The binder covers a surface of cystatin-A-like isoform X1, from Dysidea avara, made up of one side of a helix, the adjoining strands, and several loops, including the stretch at the start of the chain. The binder is a nanobody, and both chains are numbered sequentially, without an antibody numbering scheme.

Target sequence: MSGMSATAYGAWSEPKPATAETQDIAEKVKKAALEILKQEVFIEYKAIEYQDQVVAGMNFKIKVQTTPMVMIRDVGYAGIIQLDVYRNLQFEFNLTDATNLAQQPL

Starting nanobody sequence: QVQLVESGGGLVQAGGSLRLSCAASGITSSIIFMGWYRQAPGKERELVAGIIIGNGNTYYADSVKGRFTISRDNAKNTVYLQMNSLKPEDTAVYYCAALDRRRLLGGYWGQGTQVTVSS

Predicted starting complex, target first:
Amino acid sequence: MSGMSATAYGAWSEPKPATAETQDIAEKVKKAALEILKQEVFIEYKAIEYQDQVVAGMNFKIKVQTTPMVMIRDVGYAGIIQLDVYRNLQFEFNLTDATNLAQQPL
Amino acid sequence: QVQLVESGGGLVQAGGSLRLSCAASGITSSIIFMGWYRQAPGKERELVAGIIIGNGNTYYADSVKGRFTISRDNAKNTVYLQMNSLKPEDTAVYYCAALDRRRLLGGYWGQGTQVTVSS
């Protein structure tokens, strides 16, 4: 199907597994994320998934596991936050928002 | 795995023109933006002009609007920067860069080409 759409410009990608580069981005904005979320520290800080969007630069939505997995009735749950990050055309990363996602099954 | 090769720099008198070329080779299918950046001695690198591959939209620094024009030759994977009405303040090393969707930490950069504008 040559008429592929959506992810070339302006559309969000499908979710993708986090990579070492994803973790590095999350680390660059970690201090800002602690400030927005009013936290002193994260127990864990592991990027697990991201989406990107081509703009004048790149926007990222990065899901970060911040609470270790706990087991409840044989279902694993972890605390997850979302980082909204903008990489400008000067290759600088800025955190535009950080939000708590509800504790989610893994 | 993208290589960028610039050419076209040199010495020119104020008011003159130069045309820079940047040829991209390798796996270019995920490049989303190509642009020209410049760095003068003691200054930070700045975006001069760029083009978004998917829609062709162009961007220019205010200091070069009306004087510089970026264009692209899709058949040759090449972008050009036409620089007219050059000023001594345009003196810098000019770098071609490409943003690749698969490379999150930075982009691909050329080796740079010197542009020197004498008064």

All structures here are computed, and every change in binding is a prediction rather than a measurement. Each round makes one replacement in the running best, which at first is the starting nanobody.

What does L104I do in round 1? The binder's L104, in CDR3, lies against target residues E21, I25, Y50 and F60, and its backbone hydrogen-bonds to E21 and R87. The replacement is predicted to weaken binding greatly and is dropped. The variant cannot be placed reliably on the target, so its contacts are unknown. Isoleucine is as large and as hydrophobic as leucine but branches closer to the backbone, which suggests that this site is sensitive to shape.

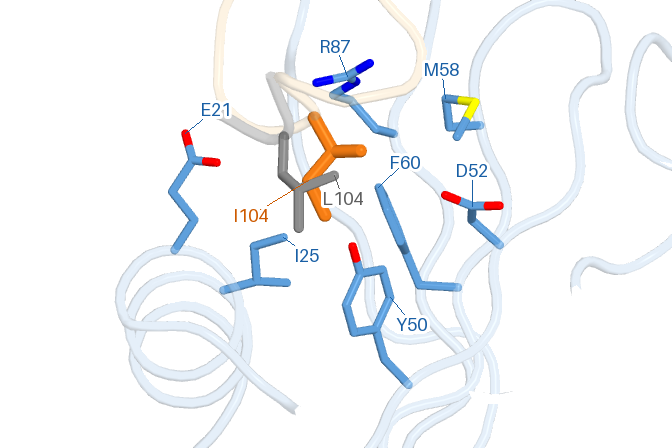
L104I, overlaid on the earlier pose, is shown near target E21, I25, Y50 and F60, with the old side chain gray, the new one orange and target residues blue. Only one of the repeated predictions is pictured each time, with dashes for its possible hydrogen bonds; the text counts only contacts that most of the models share.

How does L104G fare in round 2? It removes the binder side chain that meets target I25, Y50 and F60. The modelled interface deteriorates sharply, and leucine stays. No dependable pose emerges. Glycine could still make backbone hydrogen bonds, but it probably leaves the hydrophobic site empty and the loop more flexible.

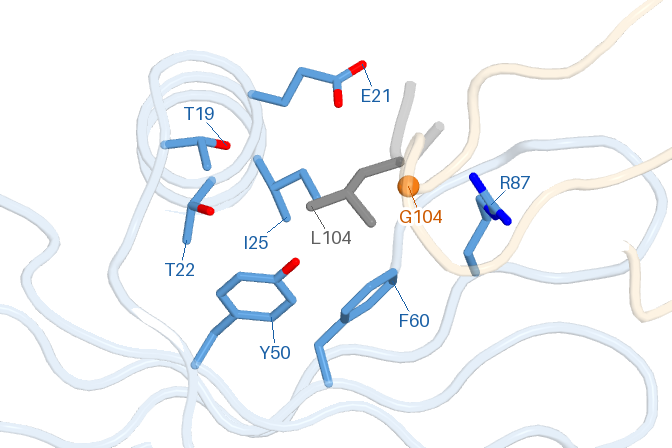
L104G is overlaid on the earlier pose beside target E21, I25, Y50 and F60.

Round 3 tries L104S: what happens with a small hydroxyl-bearing side chain where the binder's leucine touches target E21, I25, Y50 and F60? This variant is predicted to bind much worse and is set aside. Its position on the target is uncertain. Serine would cover little of this largely apolar surface, and its hydroxyl may give up water without finding a partner.

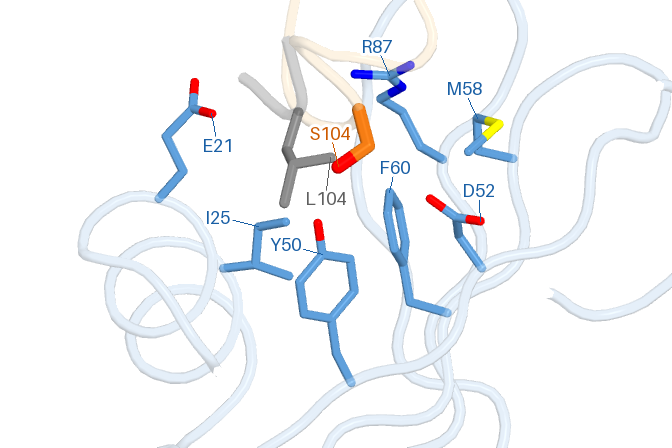
L104S is overlaid on the earlier pose among target I25, Y50, F60 and R87.

What follows from Y59W in round 4? The binder's Y59, in CDR2, rests against A56 in a target loop. A large loss of binding is predicted, so tyrosine remains. The model gives no trustworthy arrangement of the complex. Tryptophan keeps the aromatic character, but its wider double ring may not fit beside that loop; the original contact alone does not explain so large an effect.

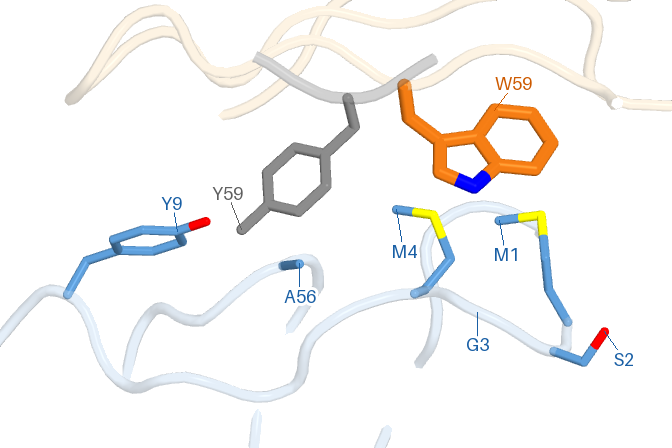
Y59W is shown with target M4, Y9 and A56.

In round 5, what is the effect of I32L? The binder's I32, in CDR1, touches the hydrophobic strand residues V54 and M58 of the target. The modelled interface deteriorates severely, and the replacement is discarded. With no reliable pose, the reason can only be inferred: moving the branch point may spoil the fit against these residues or alter the conformation of CDR1.

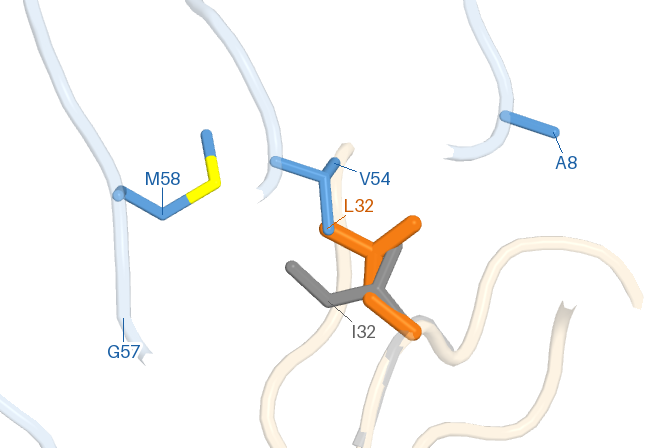
I32L is overlaid on the earlier pose next to target V54 and M58.

What about L104Y in round 6? It puts an aromatic ring where the binder's leucine meets target I25 and the rings of Y50 and F60. Predicted binding is far weaker, and the running best is unchanged. The variant finds no well-defined position. Aromatic neighbours do not guarantee room for another ring, and tyrosine is plausibly too long and rigid for the space leucine occupies.

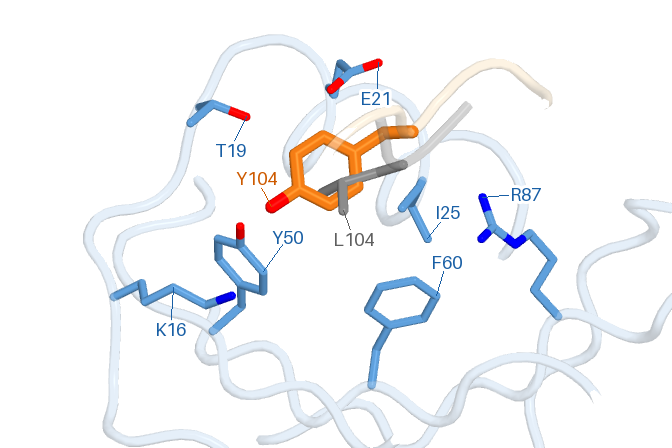
L104Y is overlaid on the earlier pose near target E21, I25, Y50 and F60.

Round 7 makes L99R, so what does a positive charge do at this CDR3 position? The binder's L99 lies against the ring of target F91. The variant is predicted to bind far worse and is not kept. Its pose is too uncertain to read contacts from. Target R87 is nearby, so the new arginine may be repelled by it, while also adding charge to a binder loop that already carries R101, R102 and R103.

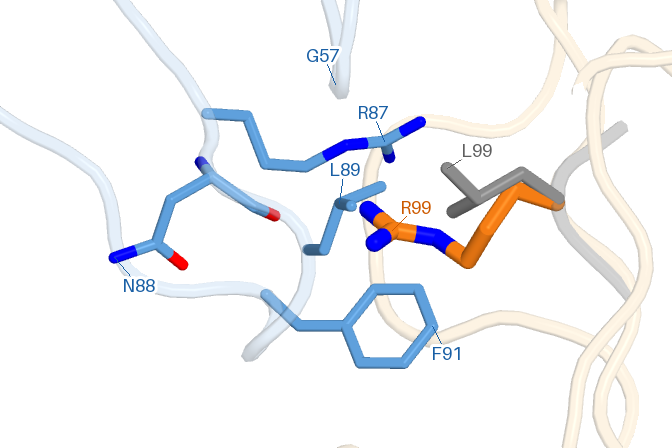
L99R is overlaid on the earlier pose beside target R87, L89 and F91.

How does the complex respond to L104A in round 8? Only a methyl group remains of the binder side chain that reaches target I25, Y50 and F60. The modelled interface deteriorates greatly, so leucine is retained. Again the binder cannot be located with confidence. Alanine is apolar and less flexible than glycine, but is presumably too short to fill the site.

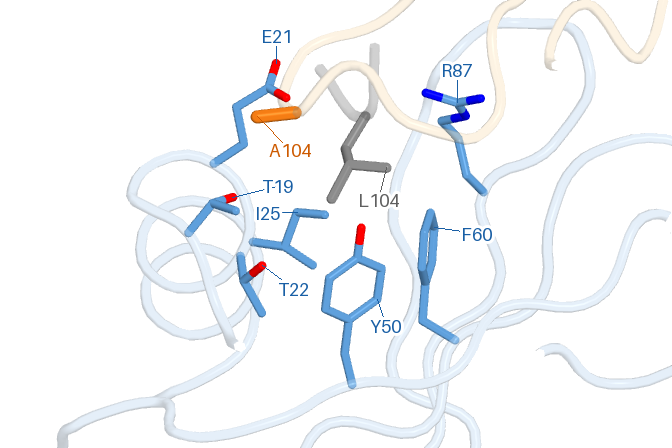
L104A is overlaid on the earlier pose with target E21, I25, Y50 and F60.

What does L104Q bring in round 9? It offers an amide of roughly leucine's size to the binder's contact with target E21, I25, Y50 and F60. The replacement is predicted to weaken binding sharply and is left behind. No credible pose results, and burying a polar amide here is likely to be costly. Taken together, the replacements at 104 suggest that the site needs leucine's size, branching and hydrophobicity all at once.

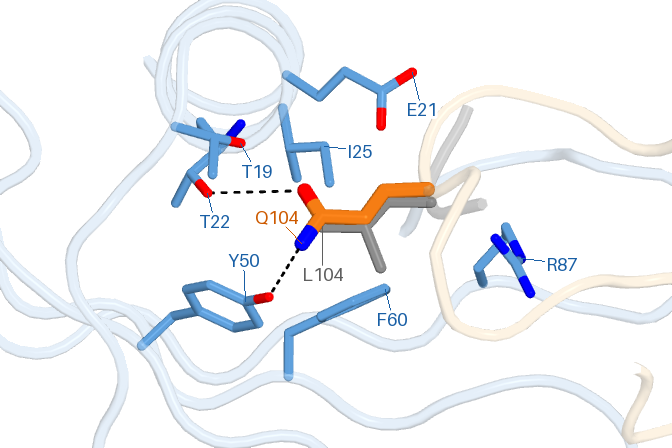
L104Q is shown among target E21, I25, Y50 and F60.

Round 10 asks what happens with I52V. How does the binder's I52, in CDR2 and in contact with the ring of target Y9, respond to losing one carbon? The shorter variant is predicted to bind much worse, and isoleucine stays. The model cannot settle on a placement. Valine may fall short of Y9, though that contact alone hardly accounts for the size of the loss.

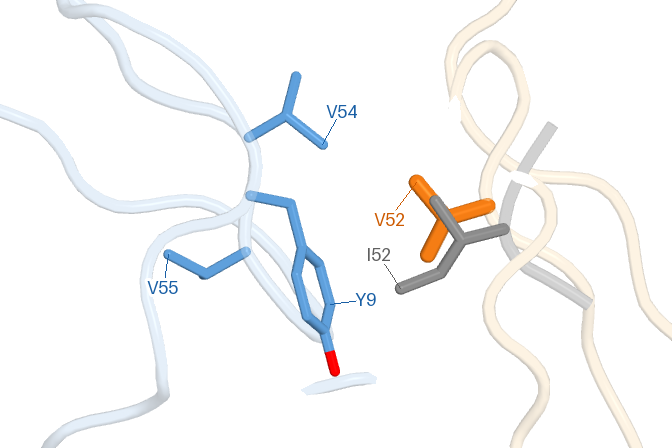
I52V is shown with target Y9, V54 and V55.

What is the result of N55R in round 11? The binder's N55, also in CDR2, lies against target Y9. The modelled interface deteriorates, less drastically than in the earlier rounds, and the replacement is dropped. R55 still touches Y9, and the binder's N57 now does too. In CDR3, however, R101 loses contact with target V54, and L105 with target I25. Arginine gains no hydrogen bond or salt bridge, so its extra length and charge may simply shift the binder for little return.

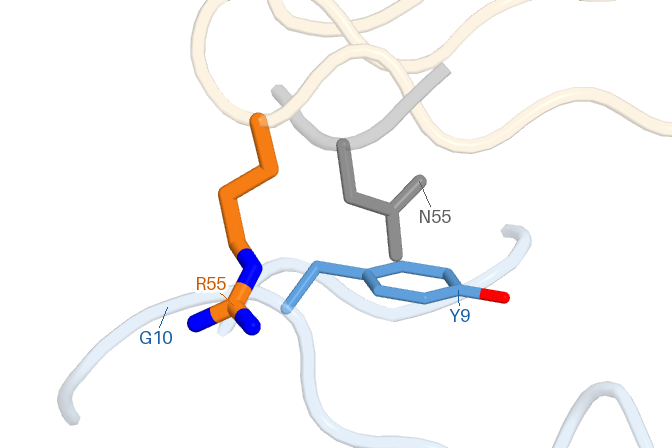
N55R is shown beside target Y9 and G10.

In round 12, how does R101H perform? The binder's R101 forms a salt bridge with target D52, hydrogen-bonds to the backbone of T7 and D52, and touches T7, D52 and V54, though it also sits near the like charge of target K16. Binding is predicted to weaken greatly, so arginine is kept. The variant has no reliable pose. Histidine is shorter and mostly uncharged at neutral pH, and losing the salt bridge and hydrogen bonds probably outweighs any relief from K16.

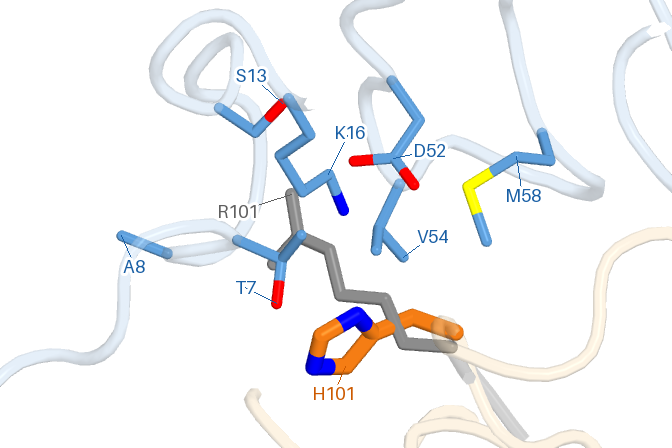
R101H is shown with target T7, K16, D52 and V54.

What does L99D do in round 13? It places a short acidic side chain where the binder's leucine touches target F91. The modelled interface improves greatly, and this variant becomes the running best. D99 forms a salt bridge with target R87 while staying in contact with F91. Elsewhere, the binder's I32 gains a contact with target T7, and its L105 loses one with target I25. Charge pairing is the likely source of the gain, and it fits the opposite result with arginine in round 7. A position whose contact looks purely hydrophobic can have a charged partner within reach.

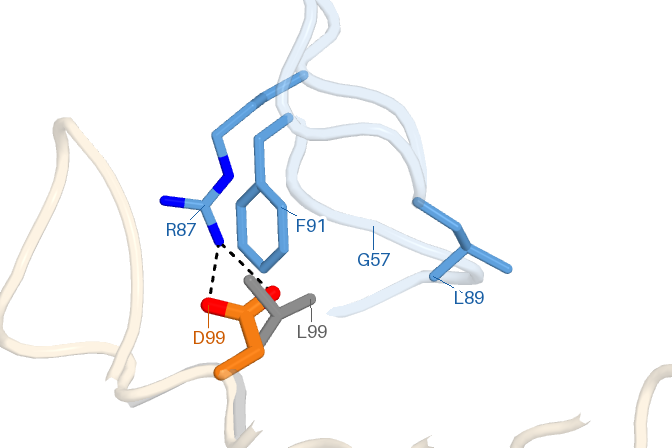
L99D is shown with target R87, L89 and F91.

With D99 in place, what does N55Y do in round 14? In the running best, the binder's N55 only grazes target Y9. Predicted binding is essentially unchanged, and the replacement is not adopted. Y55 lies against Y9 and hydrogen-bonds to its backbone, and the binder's N57 also reaches Y9. Meanwhile the binder's I32, I53 and R101 lose contact with target T7, M4 and V54, respectively. The gains and losses appear to cancel. As with arginine, a larger residue at 55 seems to engage Y9 at the expense of contacts elsewhere.

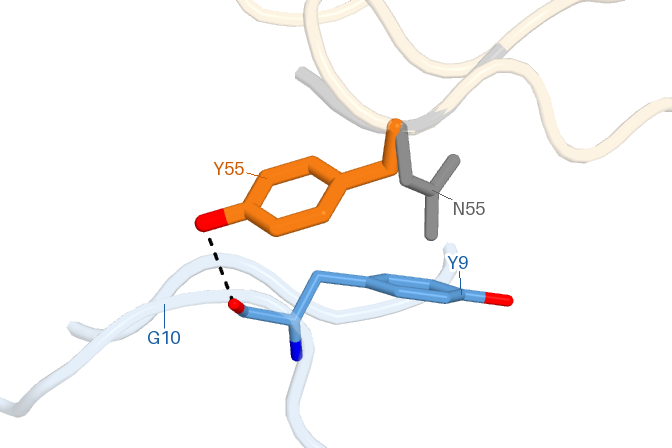
N55Y is shown beside target Y9 and G10.

Round 15 adds G107P to the D99 design: what comes of putting a ring into CDR3, where the binder's glycine only brushes target F91? The replacement is predicted to strengthen binding and joins L99D in the running best. P107 rests against F91, and the binder's framework residue Y37 now touches that ring too. The binder's R101 loses contact with target V54, and its R103 loses a backbone hydrogen bond to target R87. Proline probably helps by offering an apolar surface to F91, and it may also restrain the loop.

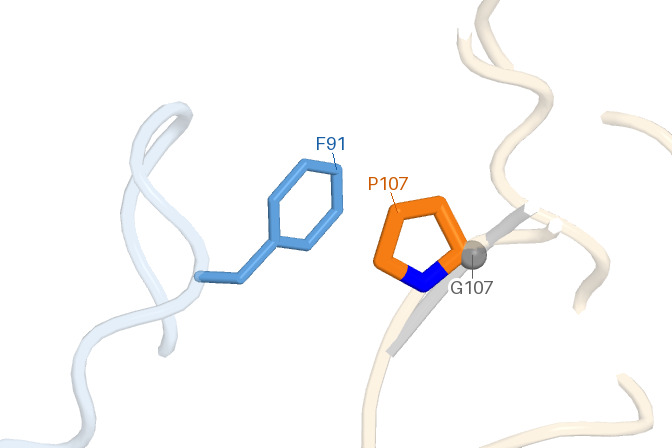
G107P is shown next to target F91.

How does G106S fare in round 16, on the design carrying D99 and P107? The binder's G106 makes only glancing contact with target F91. The modelled interface holds about level, so glycine remains. S106 is just as marginal against F91. The binder's Y37 and W109 lose contact with F91, and its N74 with target M1. Serine appears to add nothing useful, and the contacts do not explain why those losses cost so little.

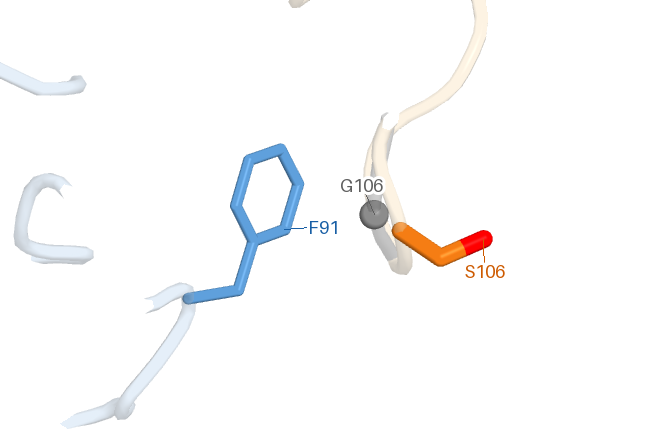
G106S is shown next to target F91.

The best design overall is L99D/G107P. It is predicted to bind far better than the starting nanobody, and its interface is modelled with confidence.

Final nanobody sequence: QVQLVESGGGLVQAGGSLRLSCAASGITSSIIFMGWYRQAPGKERELVAGIIIGNGNTYYADSVKGRFTISRDNAKNTVYLQMNSLKPEDTAVYYCAADDRRRLLGPYWGQGTQVTVSS

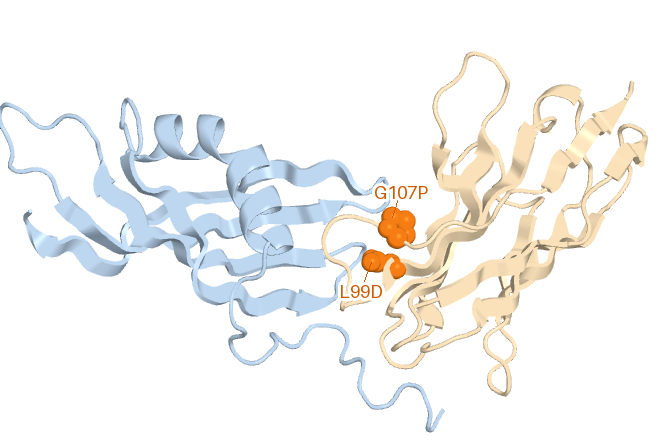
The whole final complex is shown with the target pale blue, the binder pale orange, and the side chains of D99 and P107 as orange spheres.

The predictions favor a binder that combines closely fitted hydrophobic side chains with well-placed charges. In CDR3, they favor leucine at 104 for the site formed by target E21, I25, Y50 and F60, arginine at 101 for target D52, and aspartate at 99 for target R87. Target F91 is best served by proline at 107, alongside the binder's Y37, D99 and W109. In the other loops, the preferred residues are isoleucine at 32 against target V54 and M58, isoleucine at 52 against target Y9, and tyrosine at 59 against target A56 and L89.

The predictions argue against smaller, polar, aromatic or differently branched residues at 104, a positive charge at 99, histidine at 101 and arginine at 55. Even the conservative replacements I32L, I52V and Y59W carry large predicted costs. Tyrosine at 55 and serine at 106 are tolerated but bring no predicted gain.